How does an antibody grip a surface where acidic side chains, small nonpolar patches and exposed backbone lie side by side? That is the problem posed by this site on the small ribosomal subunit protein bS6 from Alphaproteobacteria, where helices meet a strand. All structures and binding effects described here, however believable, are computed and not measured.

Target: MPLYEHVFISRQDLSGAQAESLVEHFGTVLSDNGGKVVDTEYWGVKTMAYKINKNRKGHYAYMRTDAPSDAVQEMERLMRLHDDVMRVLTIKVDEHQEGPSIQMQKRDEREDRRRERR

Starting antibody Fv: VH: EVQLVESGGGLVQPGGSLRLSCAASGFTFSDYGIHWVRQAPGKGLEWVAATVVRTGFPTYADSVKGRFTISADTSKNTAYLQMNSLRAEDTAVYYCARRDTSPPSGMDYWGQGTLVTVSS VL: DIQMTQSPSSLSASVGDRVTITCRASQSVIKYLAWYQQKPGKAPKLLIYSASTLQSGVPSRFSGSRSGTDFTLTISSLQPEDFATYYCQQYSGGKTFGQGTKVEIK

Predicted structure:
Amino acid sequence: MPLYEHVFISRQDLSGAQAESLVEHFGTVLSDNGGKVVDTEYWGVKTMAYKINKNRKGHYAYMRTDAPSDAVQEMERLMRLHDDVMRVLTIKVDEHQEGPSIQMQKRDEREDRRRERR
Amino acid sequence: EVQLVESGGGLVQPGGSLRLSCAASGFTFSDYGIHWVRQAPGKGLEWVAATVVRTGFPTYADSVKGRFTISADTSKNTAYLQMNSLRAEDTAVYYCARRDTSPPSGMDYWGQGTLVTVSS
Amino acid sequence: DIQMTQSPSSLSASVGDRVTITCRASQSVIKYLAWYQQKPGKAPKLLIYSASTLQSGVPSRFSGSRSGTDFTLTISSLQPEDFATYYCQQYSGGKTFGQGTKVEIK
């Protein structure tokens, strides 16, 4: 099956828990349509390059998937119809990276610095 | 009250066919996936097939692909499992179960099961 | 093609014991994992979904946890009605059950 990476952005006024629940929801949509959810990450609230519906920030979510194209198309269709989802990006890839994405590595580095001892 | 009732099990010879039904009530059928899970006597659970009721999209275990067909009829609130080219290893109790797709959950309601015996 | 390996395959325990059952996935299933309880002659009953979310109506002595590809079902104080067979199931890609763990009276 083809391999994909996805990023979707949800509106900034959601809680972090609500945004993470969307990731779980869309992952289940993919798997129910014959795909496999390889990994997911929640990147937190980030500033967008452009405003979307007067929003400057959004909750960024990331997925690595192994799925037939019709499963991806159904997941994307539902993402684009969802009232809380502002943007969807899907890229077909030749292989998945092992371990956390660059975005998660940067987040972990910031959290390690915040926990720095006296 | 949520209910799922399987029917259509019985004794069939190898190479034969059988159609199982899963009659649903007490919930909005089109909001769910319907799954078939089987259990051979004295063995563990094996997932067989599922359908997304709203779209009719089917998925199958490799062991049954090309032989079994899952479907759903929303006008009758019933899912079906058409089983063709049956083999001795298909002998099992067949359960149907529902799974909510919004929000996601496990298979939260199961029927009582119907026995399929494939024997000469 | 995700394999789920449960351990132990069976165990004996007394009422009041803390019981721990594990499932290991052959590759990441994230938190798309459920636990089921089955008593003889009965359909399975959902206990836990999303690795750690307790199904409505399930006693709080049941809990689930995840560490990477290792998942644990814990019964904090075993009750007489908990003697049963337990199954994990992944639903990240396909739907795969573990082979089951039978919990018996000591």

Residues are numbered sequentially along each chain. Each step mutates the working design, the best so far, and is compared with it.

The first step combines heavy-chain p.Pro104Thr with light-chain p.Ile30Asn and p.Ser50His. Pro104 in CDR-H3 rests on target Glu24, His25 and Thr28, Ile30 in CDR-L1 covers target Val37, Asp39 and Thr40, and Ser50 in CDR-L2 hydrogen-bonds to target Glu24. The variant is predicted to bind far worse, with no reliable pose. Making two nonpolar contacts polar may be costly, but no single mutation can be blamed.

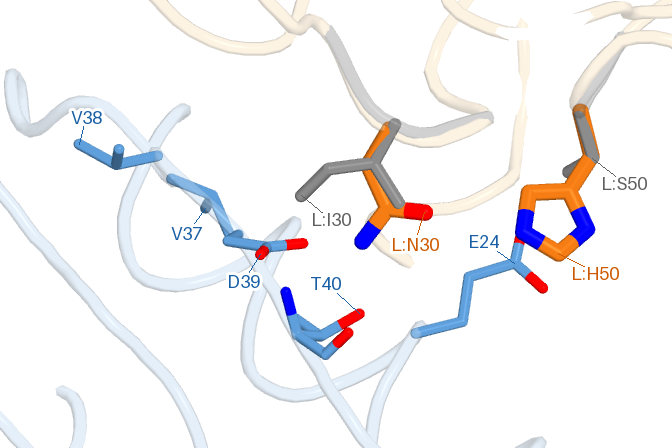
Light-chain p.Ile30Asn and p.Ser50His, overlaid on the earlier pose near target Glu24 and Val37 to Thr40, with old side chains gray, new ones orange and target residues blue. These views use one predicted model apiece and draw its polar contacts as dashes; only those that persist from model to model count as bonds in the text.

Next comes light-chain p.Gly93Arg in CDR-L3, where the glycine grazes target Gly35 and Lys36. Computed binding drops steeply, and the complex cannot be placed with confidence. Arginine may crowd the loop or repel Lys36.

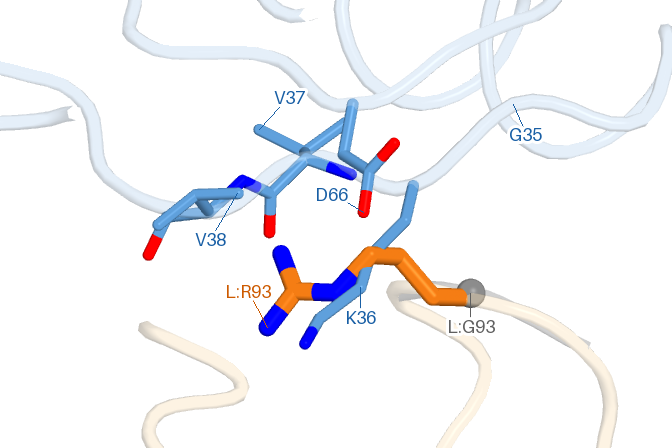
Light-chain p.Gly93Arg, overlaid on the earlier pose beside target Gly35 to Val38.

Light-chain p.Ser50Arg replaces the serine that hydrogen-bonds to target Glu24. It is predicted to be very damaging, leaving no trustworthy pose. A nearby acid evidently does not guarantee a useful salt bridge, perhaps because light-chain Lys31 already pairs with this one.

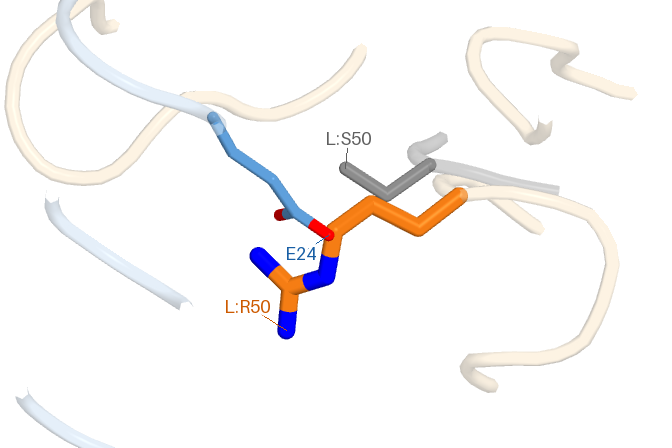
Light-chain p.Ser50Arg and target Glu24.

The fourth step joins heavy-chain p.Phe57Arg to light-chain p.Tyr32Trp and p.Ser92Gln. Phe57 in CDR-H2 leans on target Asn33. Tyr32 in CDR-L1 lies against target Glu24, Gly27 and Val37 and hydrogen-bonds to the Glu24 backbone, while Ser92 in CDR-L3 bonds to the Val37 backbone through both main chain and side chain. The set is predicted to be very harmful, and its pose is uncertain. Enlarging both light-chain residues may overfill the space around Val37.

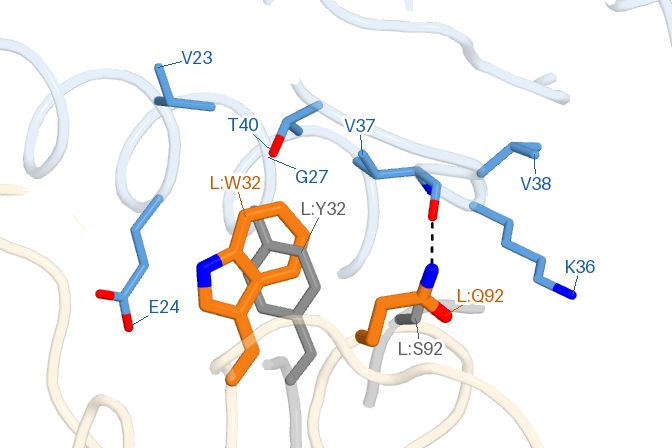
Light-chain p.Tyr32Trp and p.Ser92Gln amid target Glu24, Gly27, Lys36 and Val37.

Heavy-chain p.Thr101Gln alters a CDR-H3 residue whose backbone hydrogen-bonds to target His25. Computed binding falls sharply, with no dependable pose. Glutamine could make the same backbone bond, so the contacts do not explain the loss.

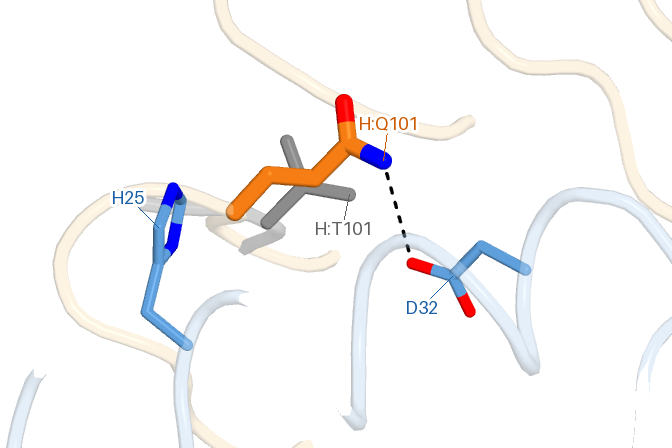
Heavy-chain p.Thr101Gln with target His25 and Asp32.

With light-chain p.Lys31Phe, the mutation falls on a CDR-L1 lysine that lies against target Glu24 and forms a salt bridge with it. The variant is predicted to bind much worse and has no convincing pose. Phenylalanine probably leaves the carboxylate without its countercharge.

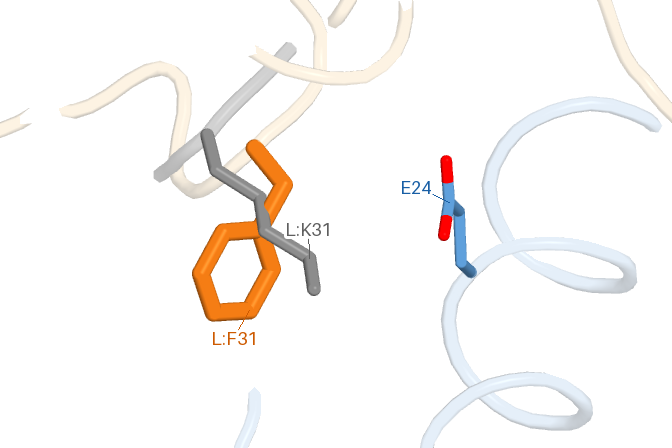
Light-chain p.Lys31Phe beside target Glu24.

The seventh step brings together heavy-chain p.Val52Ile and p.Phe57Arg and light-chain p.Tyr32Phe. Val52 in CDR-H2 touches target Asp32, Phe57 meets target Asn33, and Tyr32 offers its ring and hydroxyl to the patch around target Glu24. The combination is predicted to be advantageous and becomes the working design. Ile52 still touches Asp32, and Phe32 keeps the ring contacts without the hydrogen bond. Arg57 stays against Asn33, bonds to its backbone and forms a salt bridge with target Asp70. That charge pair is an attractive explanation, though the credit cannot be divided. Arg57 also appeared in the fourth step, so a mutation can be part of both a predicted loss and a predicted gain.

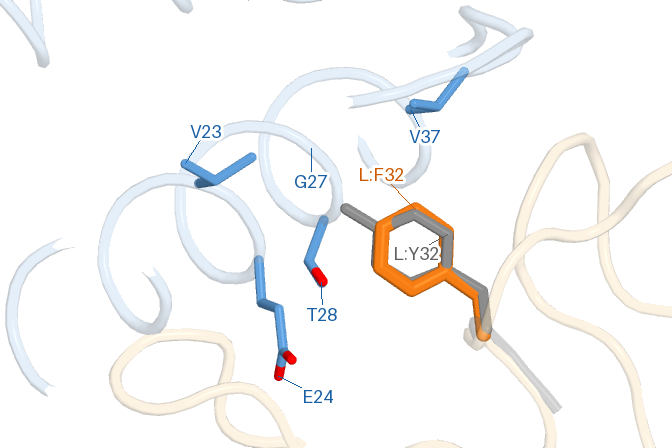
Light-chain p.Tyr32Phe among target Glu24, Gly27, Thr28 and Val37.

Light-chain p.Phe32Ser then removes the ring lying on target Glu24, Gly27 and Val37. Computed binding goes down. Serine only brushes target Glu24 and Thr28, and neighboring contacts shift: light-chain Lys31 gains a hydrogen bond to target Ser21, but light-chain Ile30 leaves target Asp39. The ring probably fills the shallow space over Gly27, which serine cannot do.

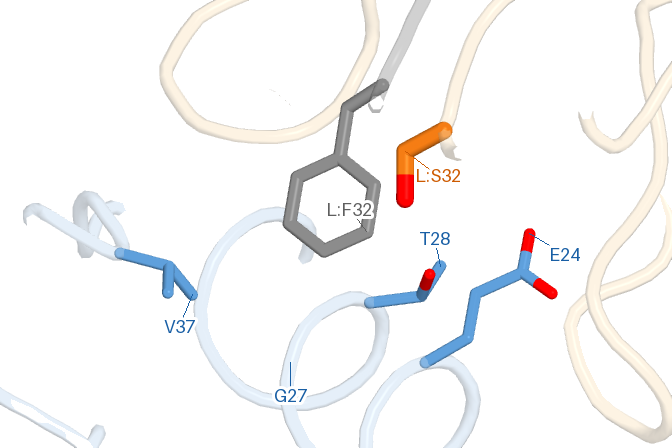
Light-chain p.Phe32Ser with target Glu24, Gly27, Thr28 and Val37.

The ninth step applies heavy-chain p.Arg57Leu with light-chain p.Ser92Trp and p.Lys95Tyr. Arg57 engages target Asn33 and Asp70, Ser92 bonds to target Val37, and Lys95 in CDR-L3 pairs with target Asp32. Together they are predicted to be highly damaging, and no credible pose emerges. Lost charge pairing and bulk beside the strand could each contribute.

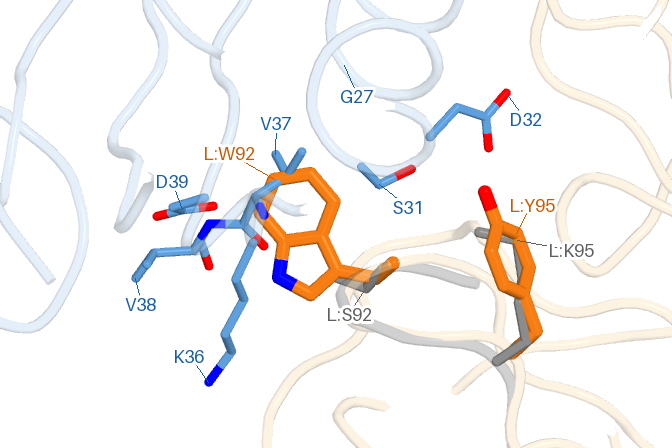
Light-chain p.Ser92Trp and p.Lys95Tyr, overlaid on the earlier pose near target Ser31, Asp32 and Val37.

Heavy-chain p.Ser102Pro changes a CDR-H3 serine that scarcely reaches target His25. It is predicted to be harmless but no better, and is not kept. Pro102 settles against His25, while heavy-chain Pro103 gains a backbone hydrogen bond to His25 and contact with target Thr28 and Val29. More contacts need not mean better computed binding.

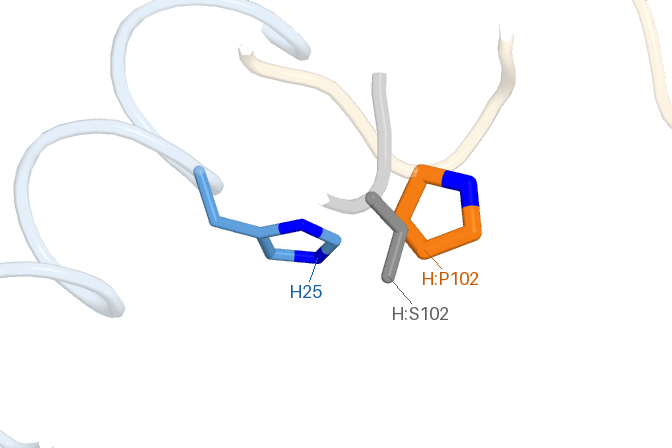
Heavy-chain p.Ser102Pro next to target His25.

Light-chain p.Ser92Ala removes the hydroxyl that accompanies this residue's main-chain hydrogen bond to target Val37. The variant is predicted to bind better and becomes the working design. Ala92 retains the backbone-to-backbone bond. The hydroxyl's own bond may not have repaid the cost of shedding water, and a small side chain seems to suit this spot.

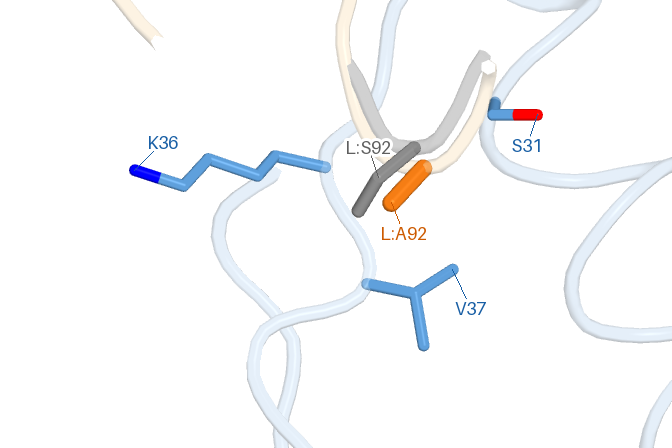
Light-chain p.Ser92Ala by target Ser31, Lys36 and Val37.

Light-chain p.Ser50Tyr revisits the serine bonded to target Glu24. The mutation is predicted to be tolerated, without gain, so serine stays. Tyr50 trades the hydrogen bond for packing on Glu24, and heavy-chain Pro104 loses contact with that residue. Bulk or the missing bond alone is thus unlikely to explain the earlier arginine result.

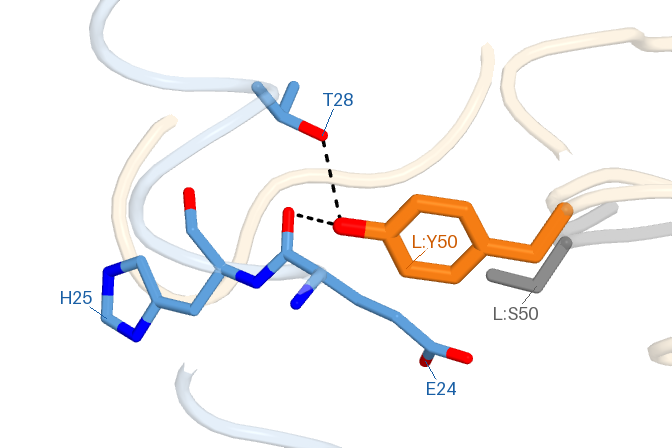
Light-chain p.Ser50Tyr near target Glu24, His25 and Thr28.

The thirteenth step combines heavy-chain p.Thr59Asn and p.Pro104Phe with light-chain p.Gly93Val. Thr59 in CDR-H2 skims target Asp32, Asn33 and Gly34, Pro104 sits on the helix at target Glu24 and His25, and Gly93 lightly meets target Ser31, Gly35 and Lys36. Computed binding goes far down, with no reliable pose. The proline and glycine may be needed to shape their loops, but this step isolates neither.

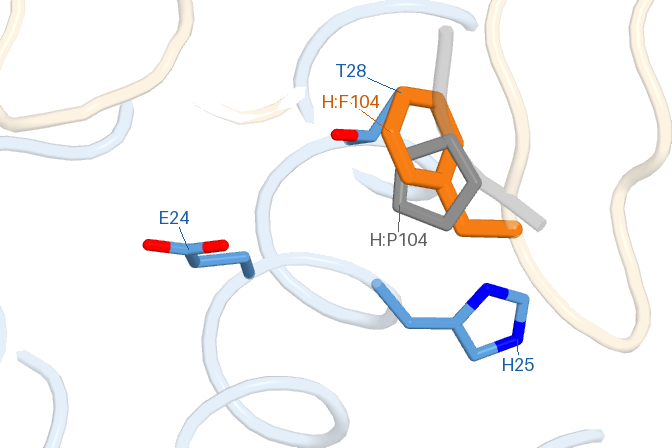
Heavy-chain p.Pro104Phe against target Glu24, His25 and Thr28.

Heavy-chain p.Pro103Phe replaces a CDR-H3 proline that has no steady contact with the target. It is predicted to be helpful and is carried forward. Phe103 only grazes target His25 and Thr28, but heavy-chain Ser102 gains a backbone hydrogen bond to His25, while heavy-chain Ile52 loses a contact with target Asn33. Removing the proline may let the loop settle more favorably.

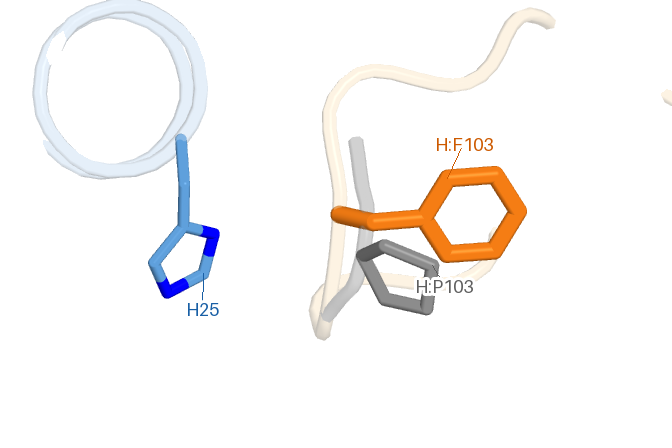
Heavy-chain p.Pro103Phe and target His25.

This last variant is the best overall, with a confidently modelled interface, and is predicted to bind far better than the start. It carries heavy-chain p.Val52Ile, p.Phe57Arg and p.Pro103Phe and light-chain p.Tyr32Phe and p.Ser92Ala.

Final design: VH: EVQLVESGGGLVQPGGSLRLSCAASGFTFSDYGIHWVRQAPGKGLEWVAATIVRTGRPTYADSVKGRFTISADTSKNTAYLQMNSLRAEDTAVYYCARRDTSFPSGMDYWGQGTLVTVSS VL: DIQMTQSPSSLSASVGDRVTITCRASQSVIKFLAWYQQKPGKAPKLLIYSASTLQSGVPSRFSGSRSGTDFTLTISSLQPEDFATYYCQQYAGGKTFGQGTKVEIK

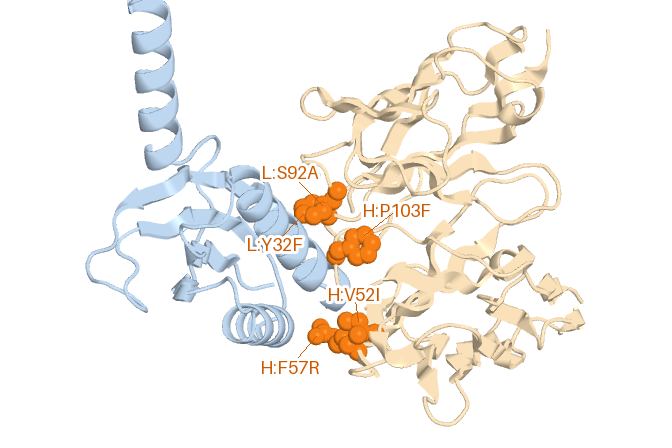
The final complex, with the target pale blue, the antibody pale orange and side chains that differ from the start as orange spheres.

The predictions favor a binder that meets this target's acids with well-placed positive charges: light-chain Lys31 for Glu24, heavy-chain Arg99 and light-chain Lys95 for Asp32, and heavy-chain Arg57 for Asp70. Between these, they favor nonpolar packing, with a phenyl ring at light-chain 32 over target Gly27, light-chain Ile30 on the strand, and heavy-chain Ile52 and Pro104 on the helix. Backbone hydrogen bonds complete the interface, from a small light-chain residue 92 to target Val37, from light-chain Tyr91 to target Ser31, and from CDR-H3, with phenylalanine at 103, to target His25.

The predictions argue against arginine at light-chain 50 or 93, glutamine at heavy-chain 101, and giving up the charge at light-chain 31 or the ring at light-chain 32. Larger residues at light-chain 92 and replacements for heavy-chain Pro104 also look risky, although they were tried only alongside other mutations.